The target is a response regulator from Emticicia.

Target sequence: MMNNLEKNEQKRCVLLVDDDKIINFMHQKLIKNCELPYPVEVVMSGQEALDYLTGKGAFEGIENRMLPGLVLLDINMPVMDGWAFLENYCTIDEKLRKGVFIVMLTSSIDPADKRRAEQNKDVRLYVNKPLTKGNLLKIIESYSQYLSNQISV

Starting minibinder sequence: QEFSPESEEEQAEILVKFAIYLIRLSGGDDFDEGDSDEVFEIFEEFLEVFGIDPDDIDAKFERKVEKYFKKHNIPEPVQELLRRLLRRVRQ

Backbone model:
């Protein structure tokens, strides 16, 4: 009982990880227009995403930093792309990875990229970019189911 | 300085990307709601966030955008949506 109430009050943000400012703007508007109850945070690189998750770099000392739950991760970013992010992500403290639901966003039709995503145990979904309303709602449904399973454990 | 030739082509590019993404967000169908107040409010916010001053959107600016359409073979639905949005900024 108390864990369910605390979990309902322990909100996590949606973290957008993409160096394309235009897509970030559009995805923020899409999420807002779907009236989803999640705050949205934006970072512009894989390194910033790691720093956000770990509370380092520009996010050091921010006591009210909302932990990410749903992460929308672009593959193609300069310096640290989405794959390099995932390599570093798997080495961070397991407590920081718990409750994180990673969706990779792609504009690639290459079957090798899809197989690579499917073989990564941290990647929950692999979805074409830009998101449509339909695709976003399917992601949220999967994320909600993931959250329900975390409570049952 | 803010309106160097490269800067103006970049502005046209980001405007076109906005229009493309707006059409794709609607499911890729005909975008009948390009005239809606809600869409226009999103466009106004986009201009502010991306540093495009509405007062700079004049006939000369629109001609540069039209040149961009031709140079890059921009699809007609994208051109029409953006034309309507830009015209509404000018009133």
């Amino acid at each position: 009982m108390m864990n369910n109430l605390e979990k309902n009050e322990q909100k996590r943000c949606v973290l957008l990880v993409d160096d394309d400012k235009i897509i970030n703007f559009m995805h923020q508007k899409l999420i807002k227009n779907c009236e989803l109850p999640y705050p949205v945070e934006v970072v512009m690189s894989g390194q910033e995403a790691l720093d956000y998750l770990t509370g380092k770099g520009a996010f050091e000392g921010i006591e009210n930093r909302m932990l990410p739950g749903l992460v929308l991760l672009d593959i193609n970013m300069p310096v640290m792309d989405g794959w390099a992010f995932l390599e570093n992500y798997c080495t961070i403290d397991e407590k920081l990875r718990k409750g994180v639901f990673i969706v990779m966003l792609t504009s690639s039709i290459d079957p090798a990229d899809k197989r690579r995503a499917e073989q990564n145990k941290d990647v929950r979904l692999y979805v074409n970019k830009p998101l449509t309303k339909g695709n976003l709602l399917k992601i949220i449904e999967s994320y909600s189911q993931y959250l329900s399973n975390q409570i049952s454990v | 300085q803010e309106f160097s030739p490269e800067s103006e082509e970049e502005q046209a590019e980001i405007l076109v990307k906005f229009a493309i993404y707006l059409i794709r967000l609607s499911g890729g169908d005909d975008f009948d709601e390009g005239d809606s107040d809600e869409v226009f409010e999103i466009f106004e916010e986009f201009l502010e966030v991306f540093g495009i001053d509405p007062d700079d959107i004049d006939a000369k600016f629109e001609r540069k955008v039209e040149k961009y359409f031709k140079k890059h073979n921009i699809p007609e639905p994208v051109q029409e949506l953006l034309r309507r949005l830009l015209r509404r900024v000018r009133q």

Every structure and binding effect described here is a computational prediction, not a measurement.

## Candidate 1: K17F+R24V+F46N

In the starting binder, K17 rests against target I22, R24 against target P130, and F46 against target I22 and F25. Replacing all three makes the design much less likely to bind, by the model. No reliable bound structure emerges, so the fault cannot be assigned to one substitution. The starting design remains the running best.

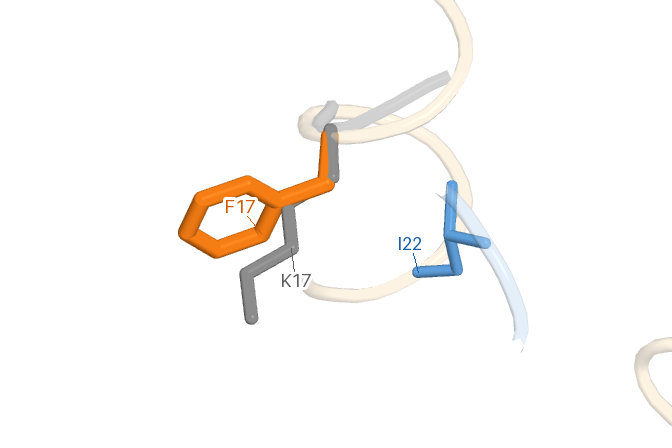
K17F is overlaid on the earlier pose beside target I22, with the old side chain gray, the new one orange and the target blue. Throughout, dashed lines are the polar contacts of just the one model drawn; the text follows the consensus of the predictions, so the two can differ.

## Candidate 2: L25F+E45L

Binder L25 touches target M26, while E45 lies against target F25 and forms a salt bridge with target K29. Predicted affinity falls steeply, and the pair is dropped. The model cannot place this binder with confidence. Leucine cannot keep the salt bridge, and phenylalanine may be too bulky; either could be responsible.

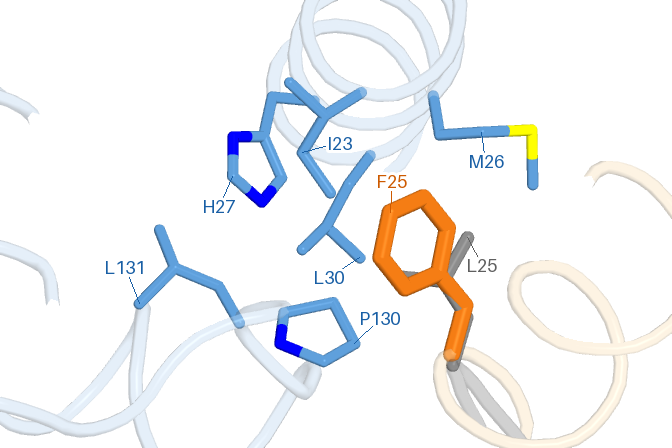
L25F is shown among target I23, M26, H27, L30, P130 and L131.

## Candidate 3: R24W+F50S

Binder R24 contacts target P130, and F50, on helix 2, covers target K21, I22 and F25. The candidate is far inferior by the score and is discarded. W24 still meets the proline, but S50 makes no lasting contact, which points to lost hydrophobic packing at position 50 as the likelier cause.

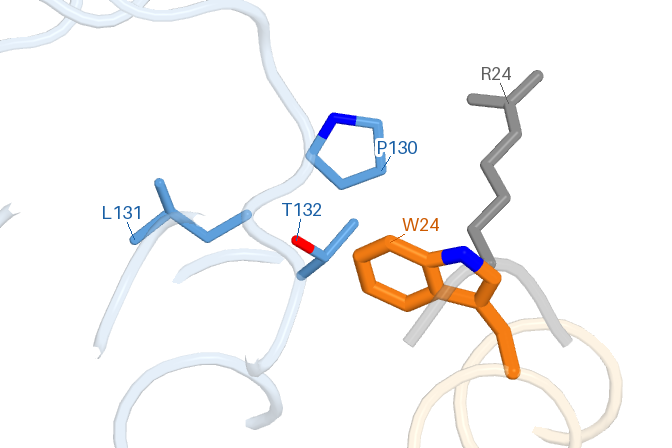
R24W appears with target P130, L131 and T132.

## Candidate 4: L25S

Binder L25, which leans on target M26 from helix 1, becomes serine. Predicted affinity rises, making this the running best. S25 only grazes target M26, P130, L131 and T132. Such light contacts do not explain the gain, though a smaller, polar side chain may fit more easily beside this target loop.

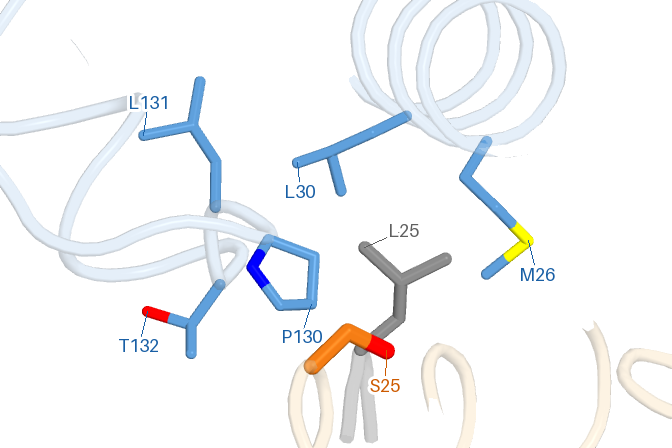
L25S is shown with target M26, L30, P130, L131 and T132.

## Candidate 5: R24E+F46E

Glutamate replaces both binder R24, next to target P130, and F46, next to target I22 and F25. The pair is predicted to destabilize the complex severely and is not kept. No dependable pose results. Burying a charge against nonpolar side chains is costly, which makes F46E a suspect, although R24E may contribute.

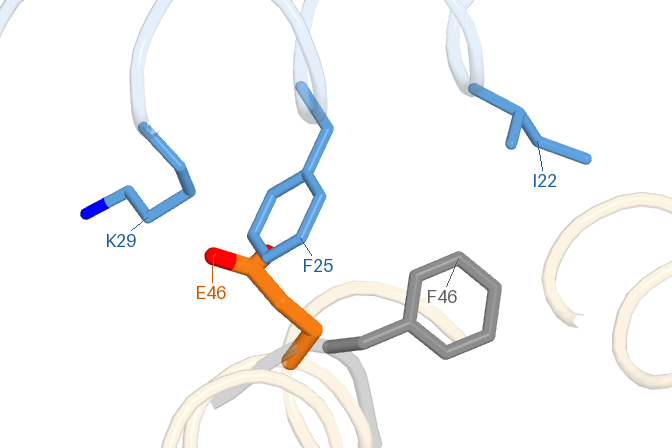
F46E is superimposed on the earlier pose near target I22, F25 and K29.

## Candidate 6: K17F

Binder K17, which touches target I22, now changes alone. By the model, binding becomes far less likely, so lysine stays. F17 contacts target I22 and I23. Nearby, binder Y21 loses target I22, moves its hydrogen bond from target D20 to H27, and settles against target H27 and P130. The added ring seems to displace its neighbor, and it also removes a positive charge near the acidic target D20.

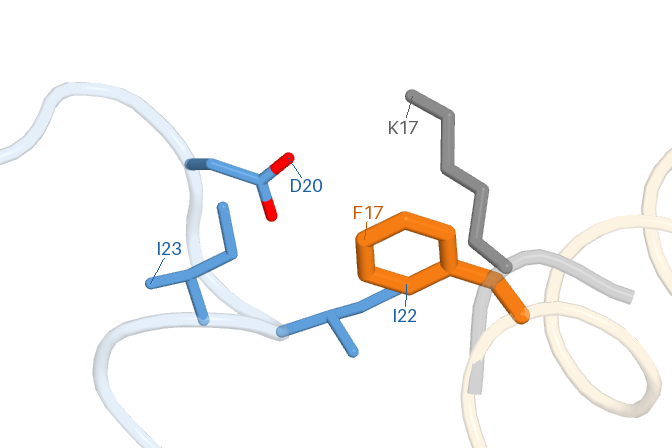
K17F is drawn with target D20, I22 and I23.

## Candidate 7: F3N+F50Y

Binder F3 lies in a loop with no persistent target contact, whereas F50 meets target K21, I22 and F25. Predicted affinity falls sharply, and neither substitution is retained. N3 also makes no lasting contact. Y50 touches target K21 and I22 and hydrogen-bonds to their backbone, but loses target F25. Those bonds may be a poor trade for aromatic packing, though an effect of F3N cannot be excluded.

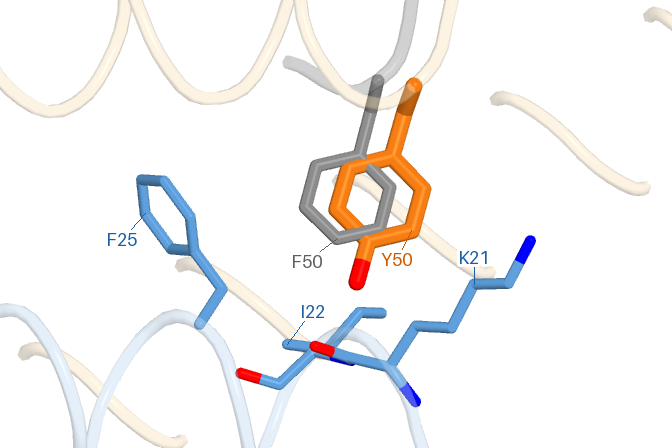
F50Y is shown beside target K21, I22 and F25.

## Candidate 8: Y21L

Binder Y21 hydrogen-bonds to target D20 and lies against target D20, I22 and I23. With leucine there, predicted affinity is essentially unchanged, and the running best stands. L21 contacts target I22, I23, M26 and P130, while binder E38 gains a hydrogen bond to target N33. These contacts appear to compensate for the lost tyrosine bond.

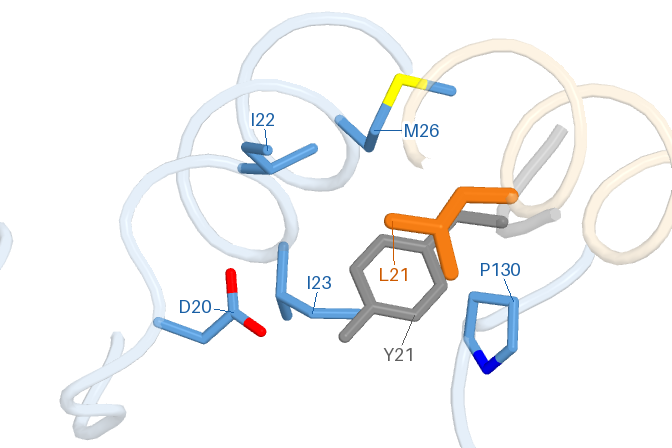
Y21L appears among target D20, I22, I23, M26 and P130.

## Candidate 9: E45M

Binder E45 rests on target F25 and K29, forming a salt bridge with the lysine. Methionine proves far inferior by the score and is rejected. The binder no longer has a well-defined placement. Since methionine offers similar length without the charge, the salt bridge is probably what matters.

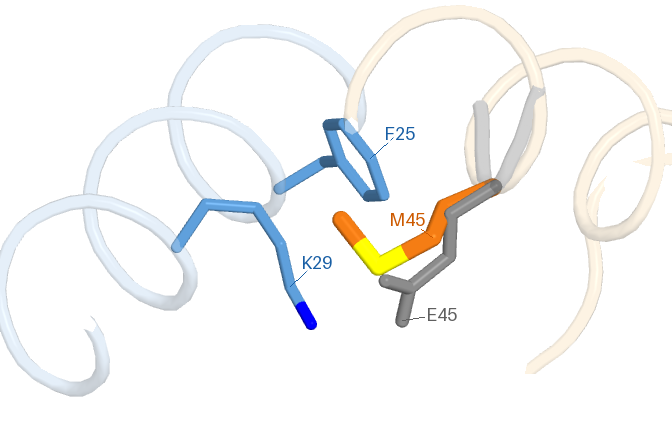
E45M is laid over the earlier pose beside target F25 and K29.

## Candidate 10: Y21V+E45D

Two binder side chains shrink: Y21, which contacts target D20, I22 and I23, and E45, which contacts target F25 and K29. Together the substitutions are predicted to stabilize the complex, and both join L25S in the running best.

V21 meets target I22, I23, M26 and P130, and D45 preserves both the packing and the salt bridge. Binder R24 and S25 gain hydrogen bonds to the backbone of target K129 and L131, respectively, and E38 gains one to target N33, while I14 loosens from target I22. Shorter side chains may let the helices seat better, but neither substitution can be credited alone.

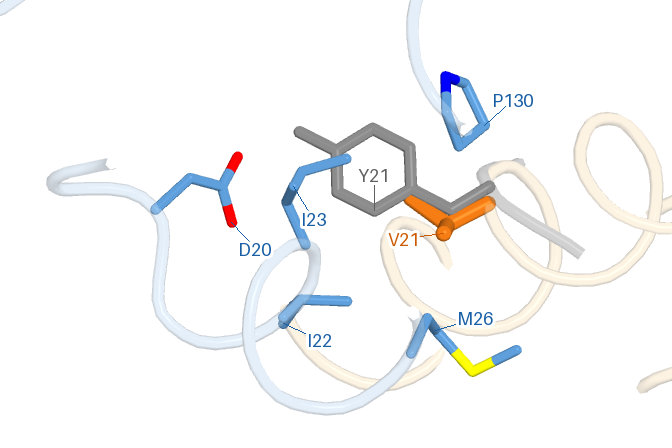
Y21V is shown with target D20, I22, I23, M26 and P130.

## Candidate 11: K17E+L22K+F50M

Binder K17 touches target I22, L22 brushes target M26, and F50 covers target K21, I22 and F25. A large fall in predicted affinity rules this candidate out. Its pose is too uncertain to interpret. An acid near target D20, a charge beside target M26 and the loss of an aromatic ring are all plausible liabilities.

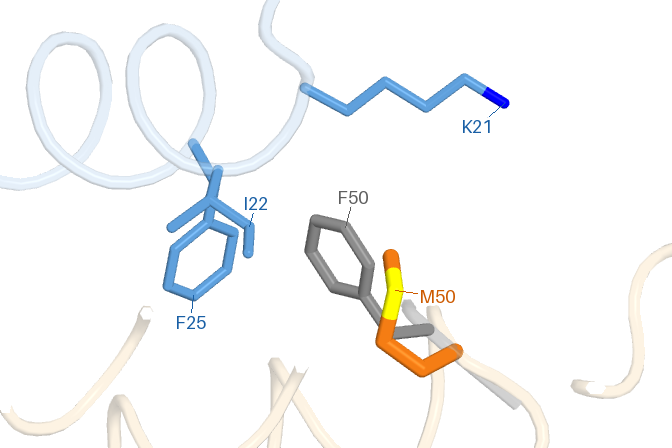
F50M is overlaid on the earlier pose with target K21, I22 and F25.

## Candidate 12: F18K+F46Y

Binder F18 sits against target M26, and F46 against target I22 and F25. The model finds the variant much less likely to bind, so both phenylalanines remain. No trustworthy pose is found. Each substitution brings a polar group to a nonpolar contact, where shedding water may cost more than it returns.

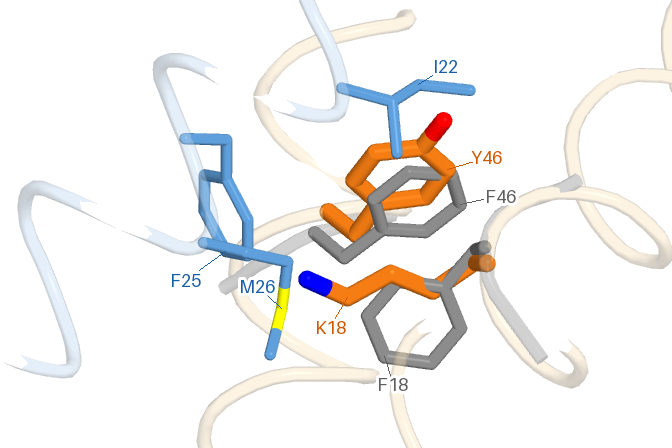
F46Y and F18K are superimposed on the earlier pose near target I22, F25 and M26.

## Candidate 13: I14M+V21L+L22Y

Binder I14 and L22 lightly touch target I22 and M26, respectively, while V21 contacts target I22, I23, M26 and P130. By the score, the candidate is about level with the running best, which it does not replace. M14 and Y22 engage their partners more fully, L21 keeps the valine's contacts, and binder K17 gains a salt bridge to target D20. Added contact need not raise predicted affinity.

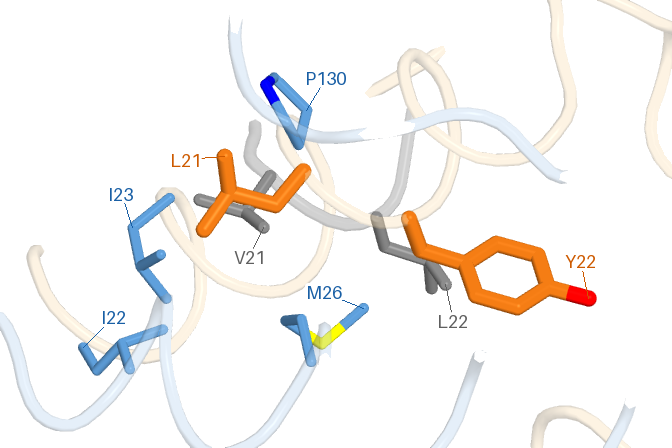
V21L and L22Y are drawn with target I22, I23, M26 and P130.

## Candidate 14: E2S+F18Y

Binder E2, in a loop, has no stable target partner, and F18 touches target M26. The substitutions are predicted to destabilize the complex greatly and are set aside. S2 remains unengaged, while Y18 contacts target F25 and M26. The contacts do not explain the loss, although burying the new hydroxyl is one possibility.

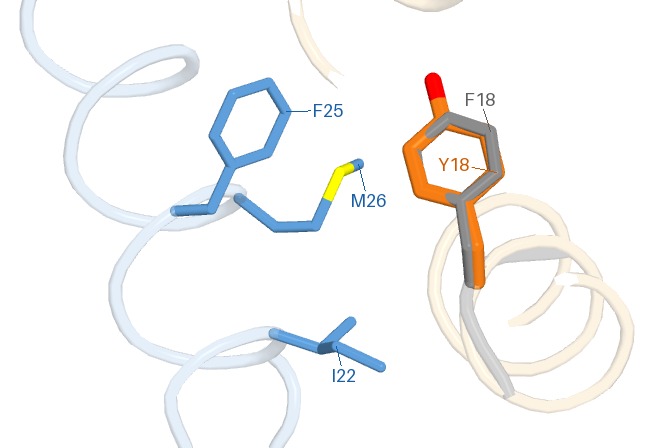
F18Y appears beside target I22, F25 and M26.

## Candidate 15: R24I+S26F+E38L

Binder R24 touches target P130 and hydrogen-bonds to the backbone of target K129, S26 has no regular contact, and E38 hydrogen-bonds to target N33. This candidate is superior by the score and becomes the running best.

I24 keeps the proline contact, L38 only skims target N33, and F26 spreads over target M26, K29, L30 and N33. Binder K17 gains a salt bridge to target D20, while V49 loses target F25. The ring's new packing plausibly outweighs the lost hydrogen bonds, though no variant tests it alone.

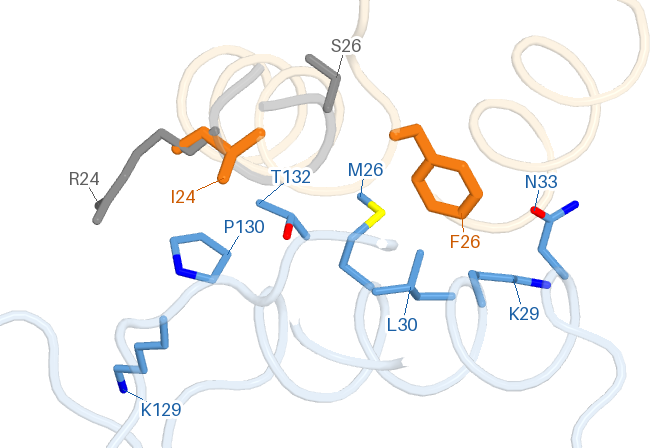
R24I and S26F are shown with target M26, K29, L30, N33, K129, P130 and T132.

## Candidate 16: E8T+L22Y

Binder E8 makes no sustained target contact, and L22 now rests against target M26. Predicted affinity hardly moves, leaving the running best in place. T8 finds no partner, Y22 keeps the methionine contact, and binder V21 loses target I22. As in candidate 13, position 22 seems to tolerate tyrosine without clear benefit.

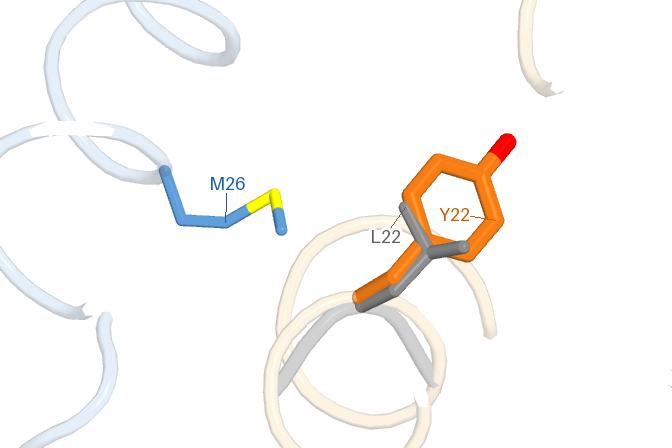
L22Y is shown next to target M26.

## The resulting design

The best design overall is candidate 15, which carries Y21V+R24I+L25S+S26F+E38L+E45D. By the model, it is far more likely to bind than the starting design, and its interface is predicted with confidence.

Final sequence: QEFSPESEEEQAEILVKFAIVLIISFGGDDFDEGDSDLVFEIFEDFLEVFGIDPDDIDAKFERKVEKYFKKHNIPEPVQELLRRLLRRVRQ

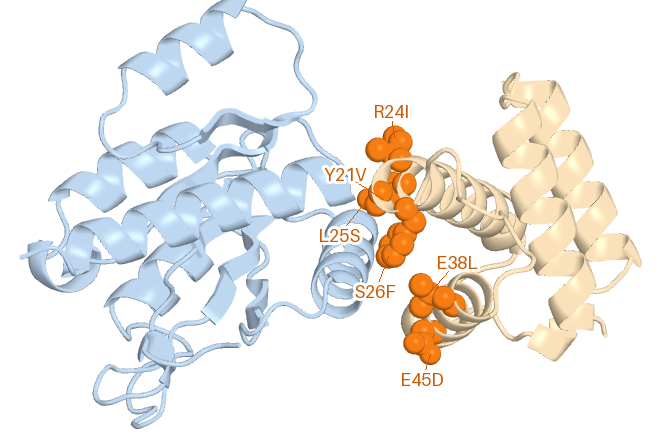
The final complex shows the target in pale blue and the binder in pale orange, with side chains that differ from the start as orange spheres.

The predictions favor a nonpolar binder face over target I22, I23, F25, M26 and P130. Binder helix 1 supplies phenylalanine at 18, an aliphatic residue such as valine at 21, and leucine or tyrosine at 22. Isoleucine at 24 and phenylalanine at 26 extend this face, though they are supported only as a set with L38. Helix 2 supplies phenylalanines at 46 and 50.

Around this face, the favored binder residues are polar: lysine at 17 to pair with target D20, a small serine at 25 to hydrogen-bond with the backbone of target L131 and, through its own backbone, target K133, and an acid at 45 to pair with target K29.

The predictions argue most directly against phenylalanine at binder position 17 and loss of the charge at 45. With less certainty, because the substitutions come in combinations, they also disfavor a bulky ring at 25 and replacement of F18, F46 or F50, even by tyrosine.